The starting design is a 79-residue minibinder with three helices, modelled against VacJ from an unclassified Leptospira.

Target sequence: MKVLKLRGNMSIINRSTIILFHKKPLIEWQNSIFPEDTMEYEEDFFQNDQAHVYLIPEFDFEENVDTWLKENYIHIFEDVLEDWCTNEALWPKNLTYAMFKDWFHINYQSMVLDTLDEPIIKDDDDDFFEDEED

Starting binder sequence: SLSPEEQAQEEEDRAQLHRYLMKLFEQQAIQAGLLPSANDDPEENAKRFSKAGREAVVAAIRPTADAIVDQYFAELNAQ

The predicted pose of the binder on its target:
């Protein structure tokens, strides 16, 4: 059925996204806490699976993305740090928004498309999803 | 022929198309220099773009998006 020519390939969702690519300060931190397993920093955004992608709210005006990040960056920063090191004692102390912007290249994308017909599942509510799916 | 499920699906499909068109036209306006990009320096954006000017651009886009959505479903429903 041709009800959704736009949808014939994908559906837009009510979110936007940021893509975080780490910059040199993150690698310097990793090397400081794991000196026997050091890495060189390479600006290679397209050849590895090390970017972090986060769904964030839609914004009527894109300048409001920075305002939102100022209020919400800490949990994102901590999520990335945990991916690199689960021992919080080794994390940098006193995280700031200035540090967040220094440690990451932040790319904003307003258009997020879902290619599947099924709802997005959030694993923290699995019991309720089973009942609703029936 | 006029099932409630078919009406609800069309309303959802209209909202999807409208959301897509608004984002597309806003992206085109950014490329044309009429709206700021979140990927640019926020301080420079604040110097070059006023809130009222941004609102006016979006308001100018909306009737075109509305018309495209209405035309698309009028044609689809006429078979």
């Amino acid at each position: 059925m041709k009800v959704l020519k736009l949808r014939g390939n994908m559906s837009i969702i009510n979110r936007s996204t940021i893509i975080l690519f780490h910059k040199k300060p993150l690698i310097e931190w990793q090397n400081s806490i794991f000196p026997e397993d050091t890495m060189e920093y390479e600006e290679d955004f397209f050849q590895n699976d090390q970017a972090h992608v986060y769904l964030i709210p839609e914004f009527d005006f894109e300048e409001n993305v920075d305002t939102w990040l100022k209020e919400n960056y800490i949990h994102i920063f901590e999520d990335v740090l945990e991916d690199w090191c689960t021992n919080e004692a080794l994390w940098p102390k006193n995280l700031t928004y200035a540090m967040f912007k220094d440690w990451f290249h932040i790319n904003y994308q307003s258009m997020v498309l879902d290619t599947l017909d099924e709802p997005i599942i959030k694993d923290d509510d699995d019991d309720f999803f089973e009942d609703e799916e029936d | 022929s006029l099932s409630p499920e078919e009406q609800a699906q069309e309303e959802e499909d209209r909202a999807q198309l409208h959301r897509y068109l608004m984002k597309l036209f806003e992206q085109q306006a950014i490329q044309a220099g009429l709206l700021p990009s979140a990927n640019d320096d926020p301080e420079e954006n604040a110097k070059r773009f006023s809130k009222a000017g941004r609102e006016a651009v979006v308001a100018a886009i909306r009737p075109t998006a509305d018309a495209i959505v209405d035309q698309y479903f009028a044609e689809l429903n006429a078979q």

The binder's first helix lies along target loops that carry Ile12, Glu58, Ser110 and Met111. The loop after that helix reaches target Glu62, Val65 and Tyr108, while the third helix rests against target Phe61 and Glu63. All structures and binding effects described here are computed estimates that experiments would have to confirm. Each mutant is compared with the parent sequence, meaning the best design up to that point.

## Position 39: serine

Does Asn39Ser damage the interface? Yes, binding likely suffers. In the binder's loop, Asn39 lies against target Tyr108 and hydrogen-bonds to its backbone. Serine may be too short to reach that strand, though the mutant cannot be placed reliably enough to tell. Asparagine stays.

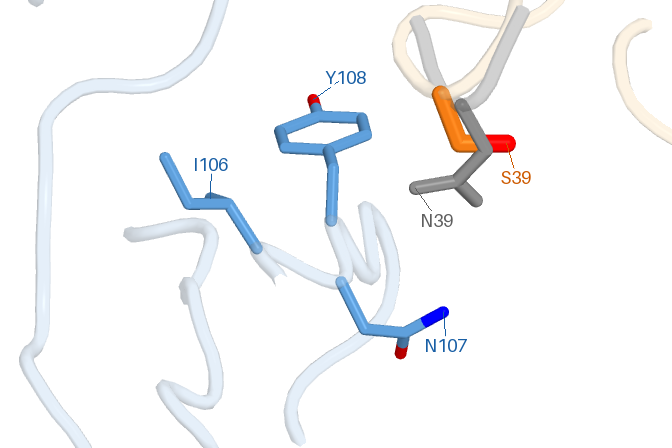
Asn39Ser laid onto the parent's pose near target Ile106, Asn107 and Tyr108, with the old side chain gray, the new one orange and target residues blue. Only one of the repeated predictions is pictured each time, with dashes for its possible hydrogen bonds; the discussion ignores those that don't recur across predictions.

## Position 20: phenylalanine

Would Tyr20Phe hurt how the binder sticks? No, it likely has no real effect. On the first helix, tyrosine sits among target Leu6, Ile12 and Met111. Phenylalanine keeps these neighbours and adds Leu4, suggesting that the ring matters more than the hydroxyl in this hydrophobic patch. The parent sequence is unchanged.

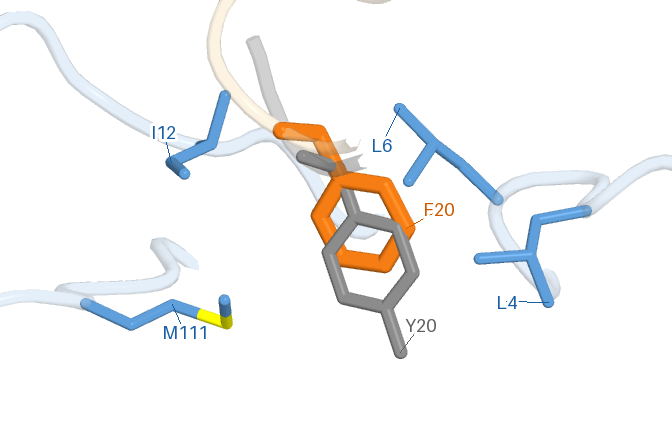
Tyr20Phe with target Leu4, Leu6, Ile12 and Met111.

## Position 63: alanine

Does Pro63Ala hurt or help binding? It is predicted to help. Neither residue makes a lasting target contact, and the only new encounter, binder Glu26 near the like-charged target Glu62, does not explain the gain. Replacing proline may steady the third helix, since alanine can donate a backbone hydrogen bond. This mutant becomes the parent sequence.

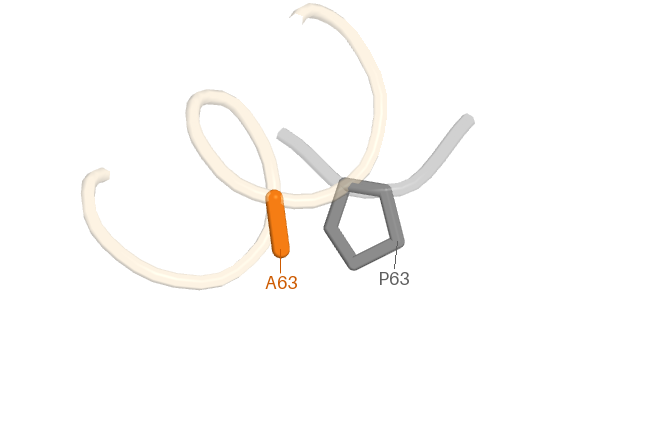
Pro63Ala, with no target residue close enough to be drawn.

## Position 17: isoleucine

Does binding get worse or better with Leu17Ile? Most likely neither. Leucine on the first helix has no consistent partner, whereas isoleucine meets target Leu4, and binder Tyr20 now reaches target Val3. These extra hydrophobic contacts apparently add little, and leucine is retained.

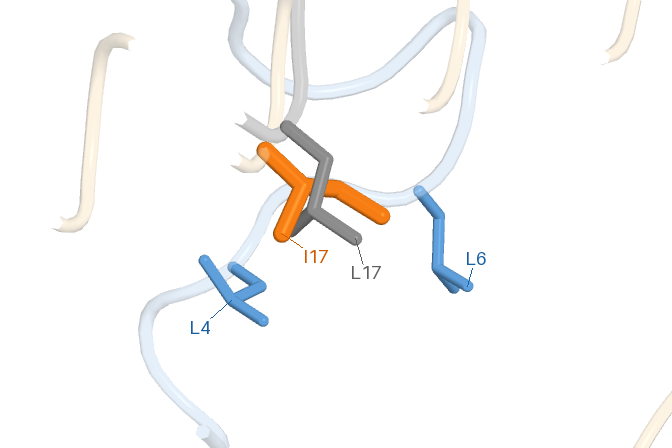
Leu17Ile beside target Leu4 and Leu6.

## Position 76: histidine

Should Leu76His be avoided? Not necessarily; it is predicted to be neutral. Near the end of the third helix, leucine only grazes target Val3, and histidine holds no contact, so there seems little to lose. The substitution is not carried forward.

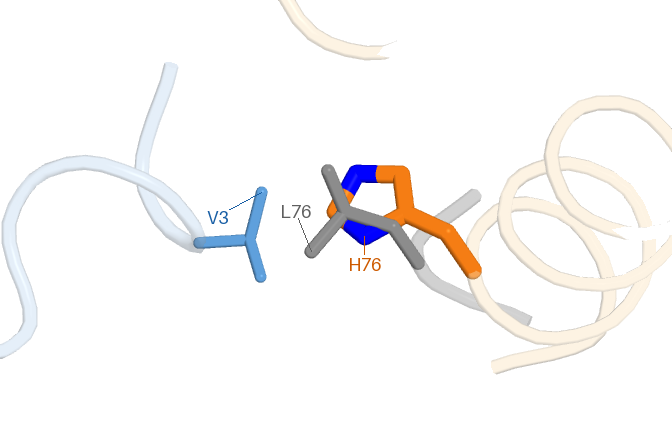
Leu76His near target Val3.

## Position 54: glutamate

Is Arg54Glu damaging to the interface? No, binding likely holds. The third helix loses its salt bridge to target Glu63, and glutamate finds no replacement partner. Binder Glu26 also ceases to sit near target Glu62, so reduced repulsion may offset the loss, or the bridge may simply be worth little. The parent sequence stands.

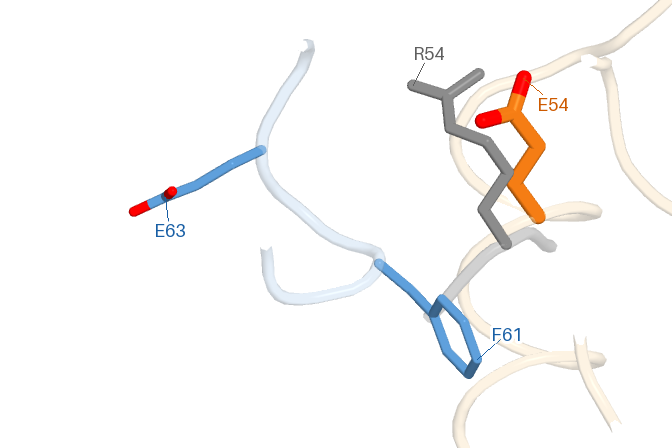
Arg54Glu with target Phe61 and Glu63.

## Position 19: phenylalanine

Would Arg19Phe weaken the binder's hold? Yes, it is predicted to hurt badly. Arginine on the first helix lies against target Ile12 and Asn14 and forms a salt bridge with Glu58. Phenylalanine touches Ile12 and Glu58 but cannot pair with the charge.

The binder shifts. Its Met22 meets target Phe61 and its Lys23 bonds to the backbone of target Phe59 and Asp60, while its Gln16 and Lys23 both lose target Ile12. The arginine, which is kept, probably helps position the helix.

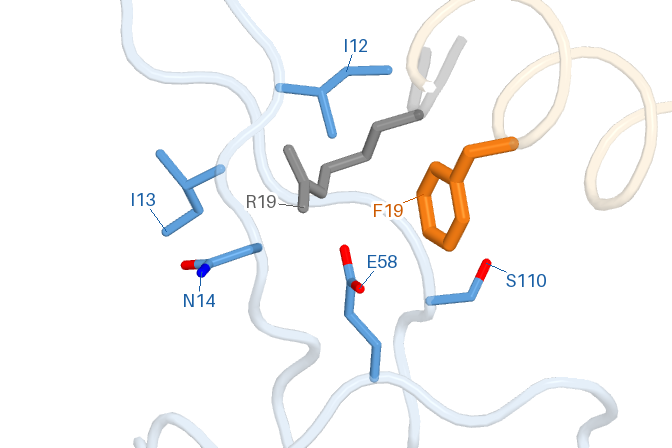
Arg19Phe among target Ile12, Ile13, Asn14, Glu58 and Ser110.

## Position 16: valine

Is Gln16Val a help or a hindrance to binding? A hindrance, by prediction. Glutamine on the first helix contacts target Leu4 and Ile12 and hydrogen-bonds to the Ile12 backbone. Valine merely brushes target Leu6 and Ile12, and a new contact between binder Ile30 and target Glu62 does not compensate. A branched, nonpolar side chain may be a poor neighbour for this stretch of backbone. Glutamine remains.

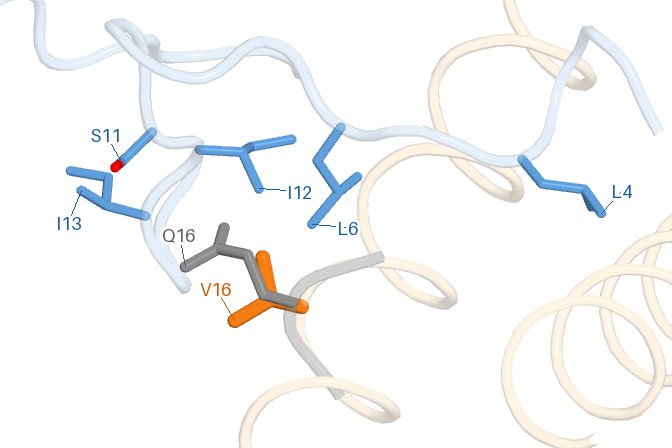
Gln16Val with target Leu4, Leu6, Ser11, Ile12 and Ile13.

## Position 23: proline

Is binding better or worse with Lys23Pro? Far worse, most likely. Lysine nestles among target Ile12, Glu58, Ser110 and Met111, pairs with the Glu58 charge, and hydrogen-bonds to the backbone of Ile13, Arg15 and Ser110. The mutant has no dependable bound arrangement. Proline cannot supply those bonds and probably also distorts the first helix, so it is dropped.

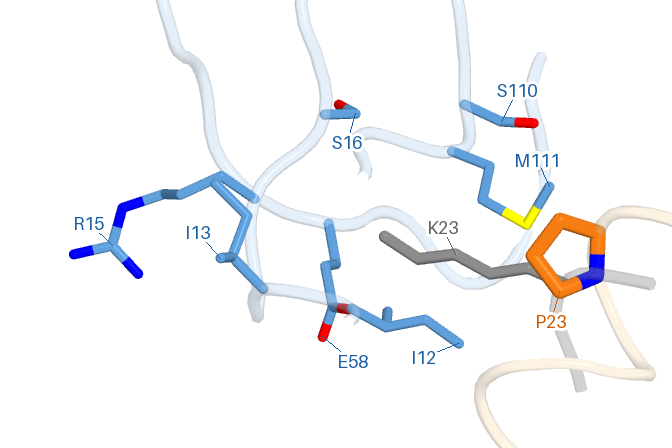
Lys23Pro amid target residues including Ile12, Ile13, Arg15, Glu58, Ser110 and Met111.

## Position 55: lysine

Is Glu55Lys one to avoid? Yes, predicted binding drops sharply. Glutamate on the third helix rests against target Phe61, and with lysine the binder's placement becomes uncertain. That contact alone does not explain so large a loss, although the glutamate's charge could matter within the binder itself. Glutamate is retained.

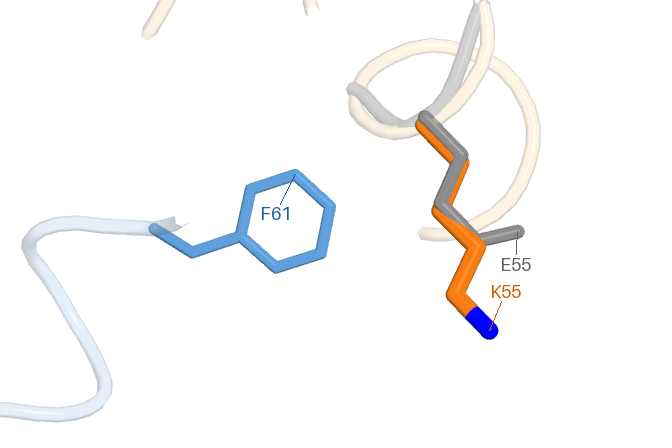
Glu55Lys laid onto the parent's pose beside target Phe61.

## Position 38: leucine

Does Ala38Leu harm the interface? Yes, binding is expected to suffer. This loop alanine fits against target Glu62, Val65 and Tyr108, and its backbone hydrogen-bonds to Glu62. Leucine keeps only Val65 and Tyr108, and binder Glu55 loses target Phe61. The extra bulk probably unseats the loop, and the mutant is set aside.

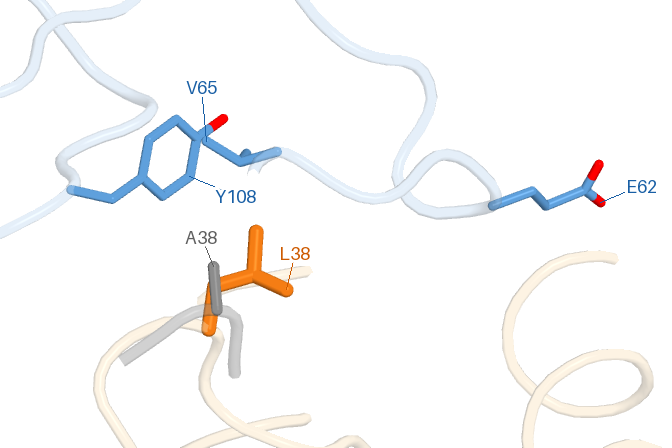
Ala38Leu with target Glu62, Val65 and Tyr108.

## Position 26: lysine

Would Glu26Lys hurt how the binder sticks? No, it should help, according to the prediction. Glutamate on the first helix presses against target Glu62, putting negative charges together. Lysine instead hydrogen-bonds to the backbone of target Asp60.

Binder Gln16 loses its packing against target Ile12, and binder Ala38 its bond to Glu62, but a better charge match with this acidic stretch seems to outweigh both. Glu26Lys joins Pro63Ala in the parent sequence.

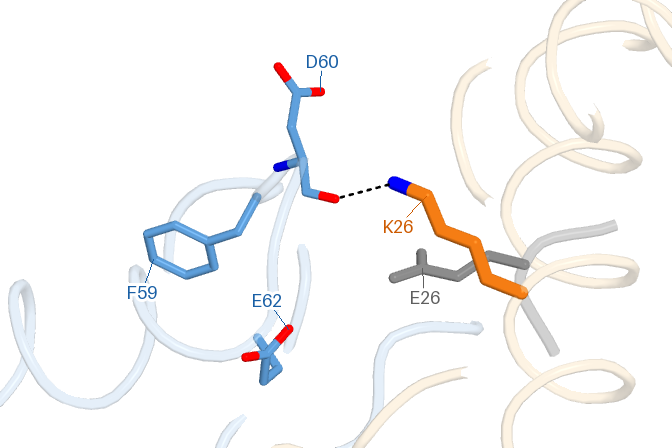
Glu26Lys near target Phe59, Asp60 and Glu62.

## Position 62: lysine

Does Arg62Lys help or hurt? Neither, as computed. Arginine on the third helix forms a salt bridge with target Asp60, which lysine does not maintain. The bridge may contribute little, or a positive charge nearby may suffice. Arginine stays.

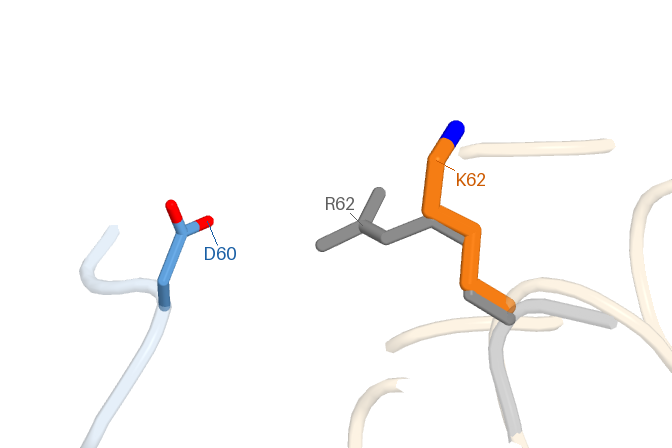
Arg62Lys with target Asp60.

## Position 15: glutamate

Does binding improve or decline with Ala15Glu? Most likely neither. This position on the first helix has no lasting target contact with either side chain, which probably explains its tolerance. Binder Ala38 regains its backbone bond to target Glu62 without evident benefit, and the parent sequence is unchanged.

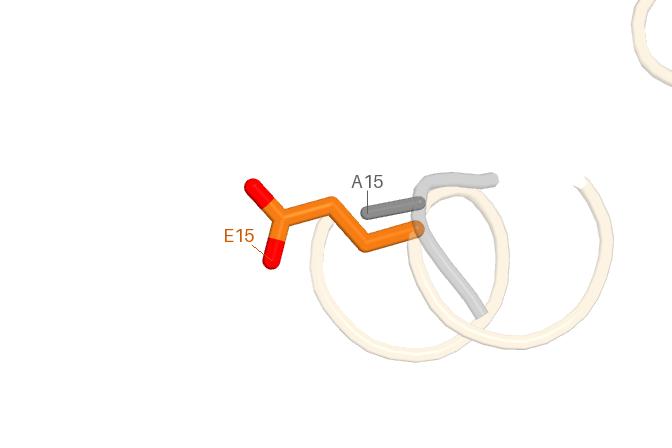
Ala15Glu, with no target residue near enough to show.

## Position 55: arginine

Should Glu55Arg be avoided? Yes, modelled binding drops. Arginine still rests on target Phe61, and binder Ala38 recovers its bond to target Glu62. However, binder Lys23 loses its bond to the backbone of target Ile13, and binder Gln27 leaves target Met111. Together with the lysine result, this suggests that positive charge at this third-helix position disturbs the wider fit. Glutamate is again kept.

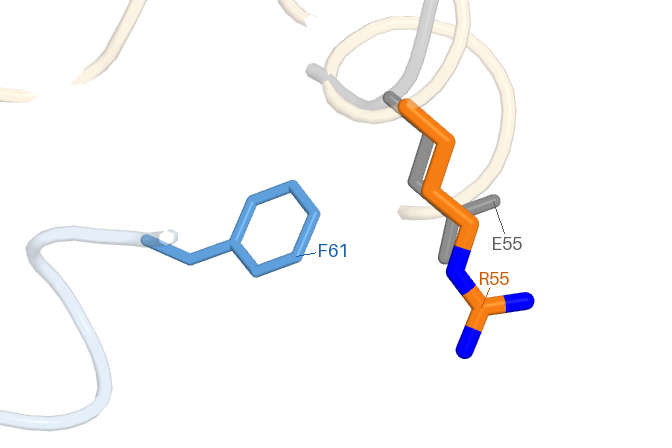
Glu55Arg beside target Phe61.

## Position 54: threonine

Does Arg54Thr damage the interface? No, it likely benefits binding. In this parent sequence, arginine forms salt bridges with target Glu62 and Glu63. Threonine trades them for contact with target Phe61, while binder Ala38 regains its bond to Glu62 and binder Tyr72 reaches target Val3.

Glutamate here also removed the arginine but was neutral in an earlier parent, so the gain plausibly comes from how threonine seats the third helix against the ring. The substitution is carried forward.

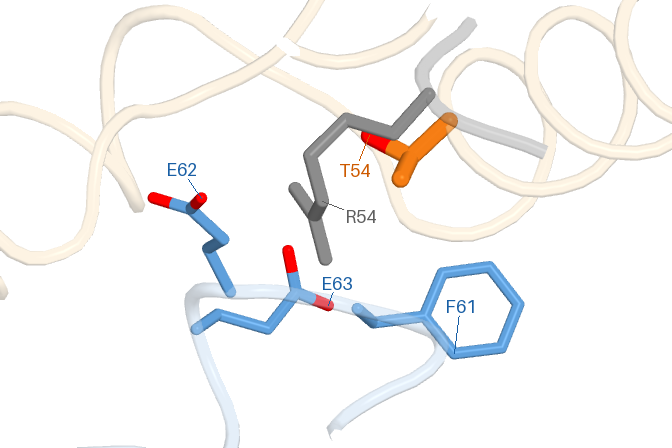
Arg54Thr with target Phe61, Glu62 and Glu63.

## Position 24: aspartate

Would Leu24Asp loosen the binder's hold? No, it likely makes no real difference. Both side chains only skim target Met111 from the first helix. Binder Leu17 and Tyr72 lose target Val3, and binder Gln27 loses Met111, suggesting that those contacts are secondary. Leucine remains.

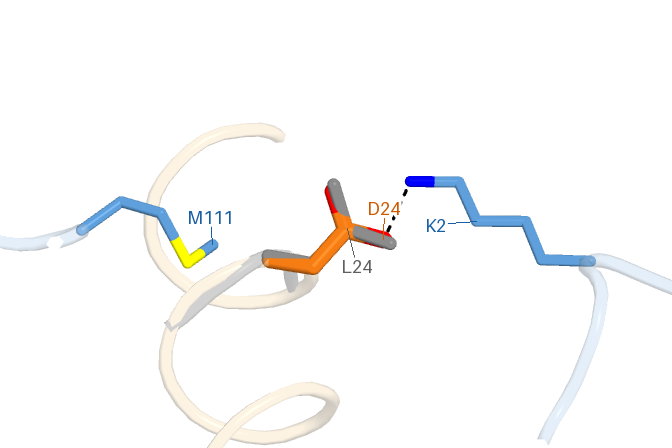
Leu24Asp near target Lys2 and Met111.

## Position 38: lysine

Does Ala38Lys hurt or help binding? It is predicted to hurt greatly. Lysine preserves the loop alanine's contacts and adds target Asp66. Meanwhile binder Asn39 gains target Asn107, and binder Pro42 loses Asp66. These exchanges do not readily explain the size of the loss, though crowding would fit both this mutant and the leucine one. Alanine is kept.

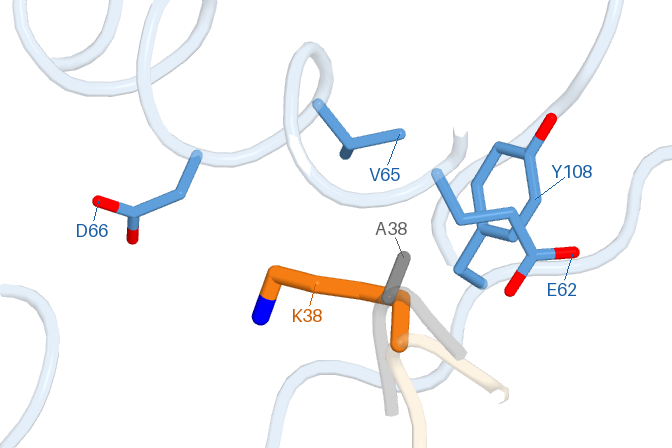
Ala38Lys among target Glu62, Val65, Asp66 and Tyr108.

## Position 16: asparagine

Does binding get worse or better with Gln16Asn? Most likely neither. The shorter amide gives up the first helix's glutamine bond to the backbone of target Ile12 and makes only glancing contact. Valine lost that bond too and fared worse, so polarity or shape may matter more than the bond itself. Glutamine stays.

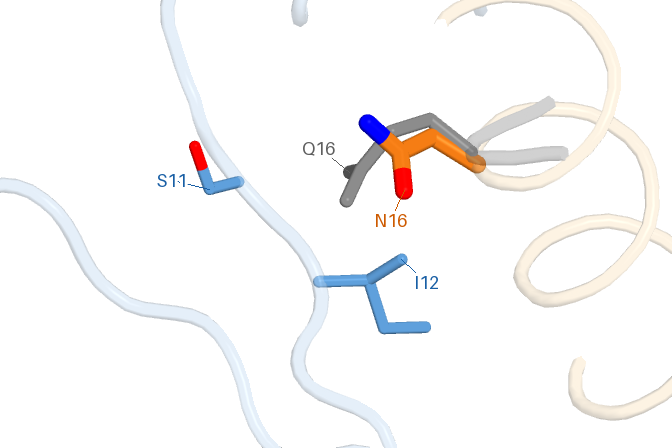
Gln16Asn beside target Ser11 and Ile12.

## What the predictions favor

The best design combines Glu26Lys, Arg54Thr and Pro63Ala. It is predicted to bind far better than the starting design, and its interface is modelled with confidence.

Final binder sequence: SLSPEEQAQEEEDRAQLHRYLMKLFKQQAIQAGLLPSANDDPEENAKRFSKAGTEAVVAAIRATADAIVDQYFAELNAQ

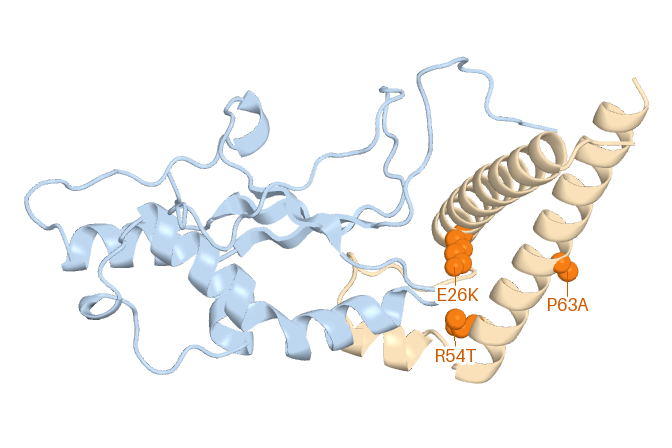
The whole final complex, with the target pale blue, the binder pale orange and the side chains that differ from the start as orange spheres.

The predictions favor a first helix that brings positive charge to the target's acidic loop. Binder Arg19 and Lys23 pair with target Glu58, and binder Lys23 and Lys26 hydrogen-bond to target backbone. Beside them, binder position 20 accepts either tyrosine or phenylalanine against target Ile12 and Met111, and position 16 does better with an amide than with valine.

In the binder's loop, they favor a small alanine at 38 and an asparagine at 39 that reaches the backbone of target Tyr108. On the third helix, they favor Thr54 and Glu55 against target Phe61, with alanine in place of proline at binder position 63. Binder positions 15, 17, 24, 62 and 76 each tolerate the substitution tried.

The binder changes predicted to cost binding are phenylalanine at 19, proline at 23, valine at 16, bulk at 38, serine at 39 and positive charge at 55. Acidic as this site is, it appears to reward an added positive charge only where the side chain has room and a suitable partner.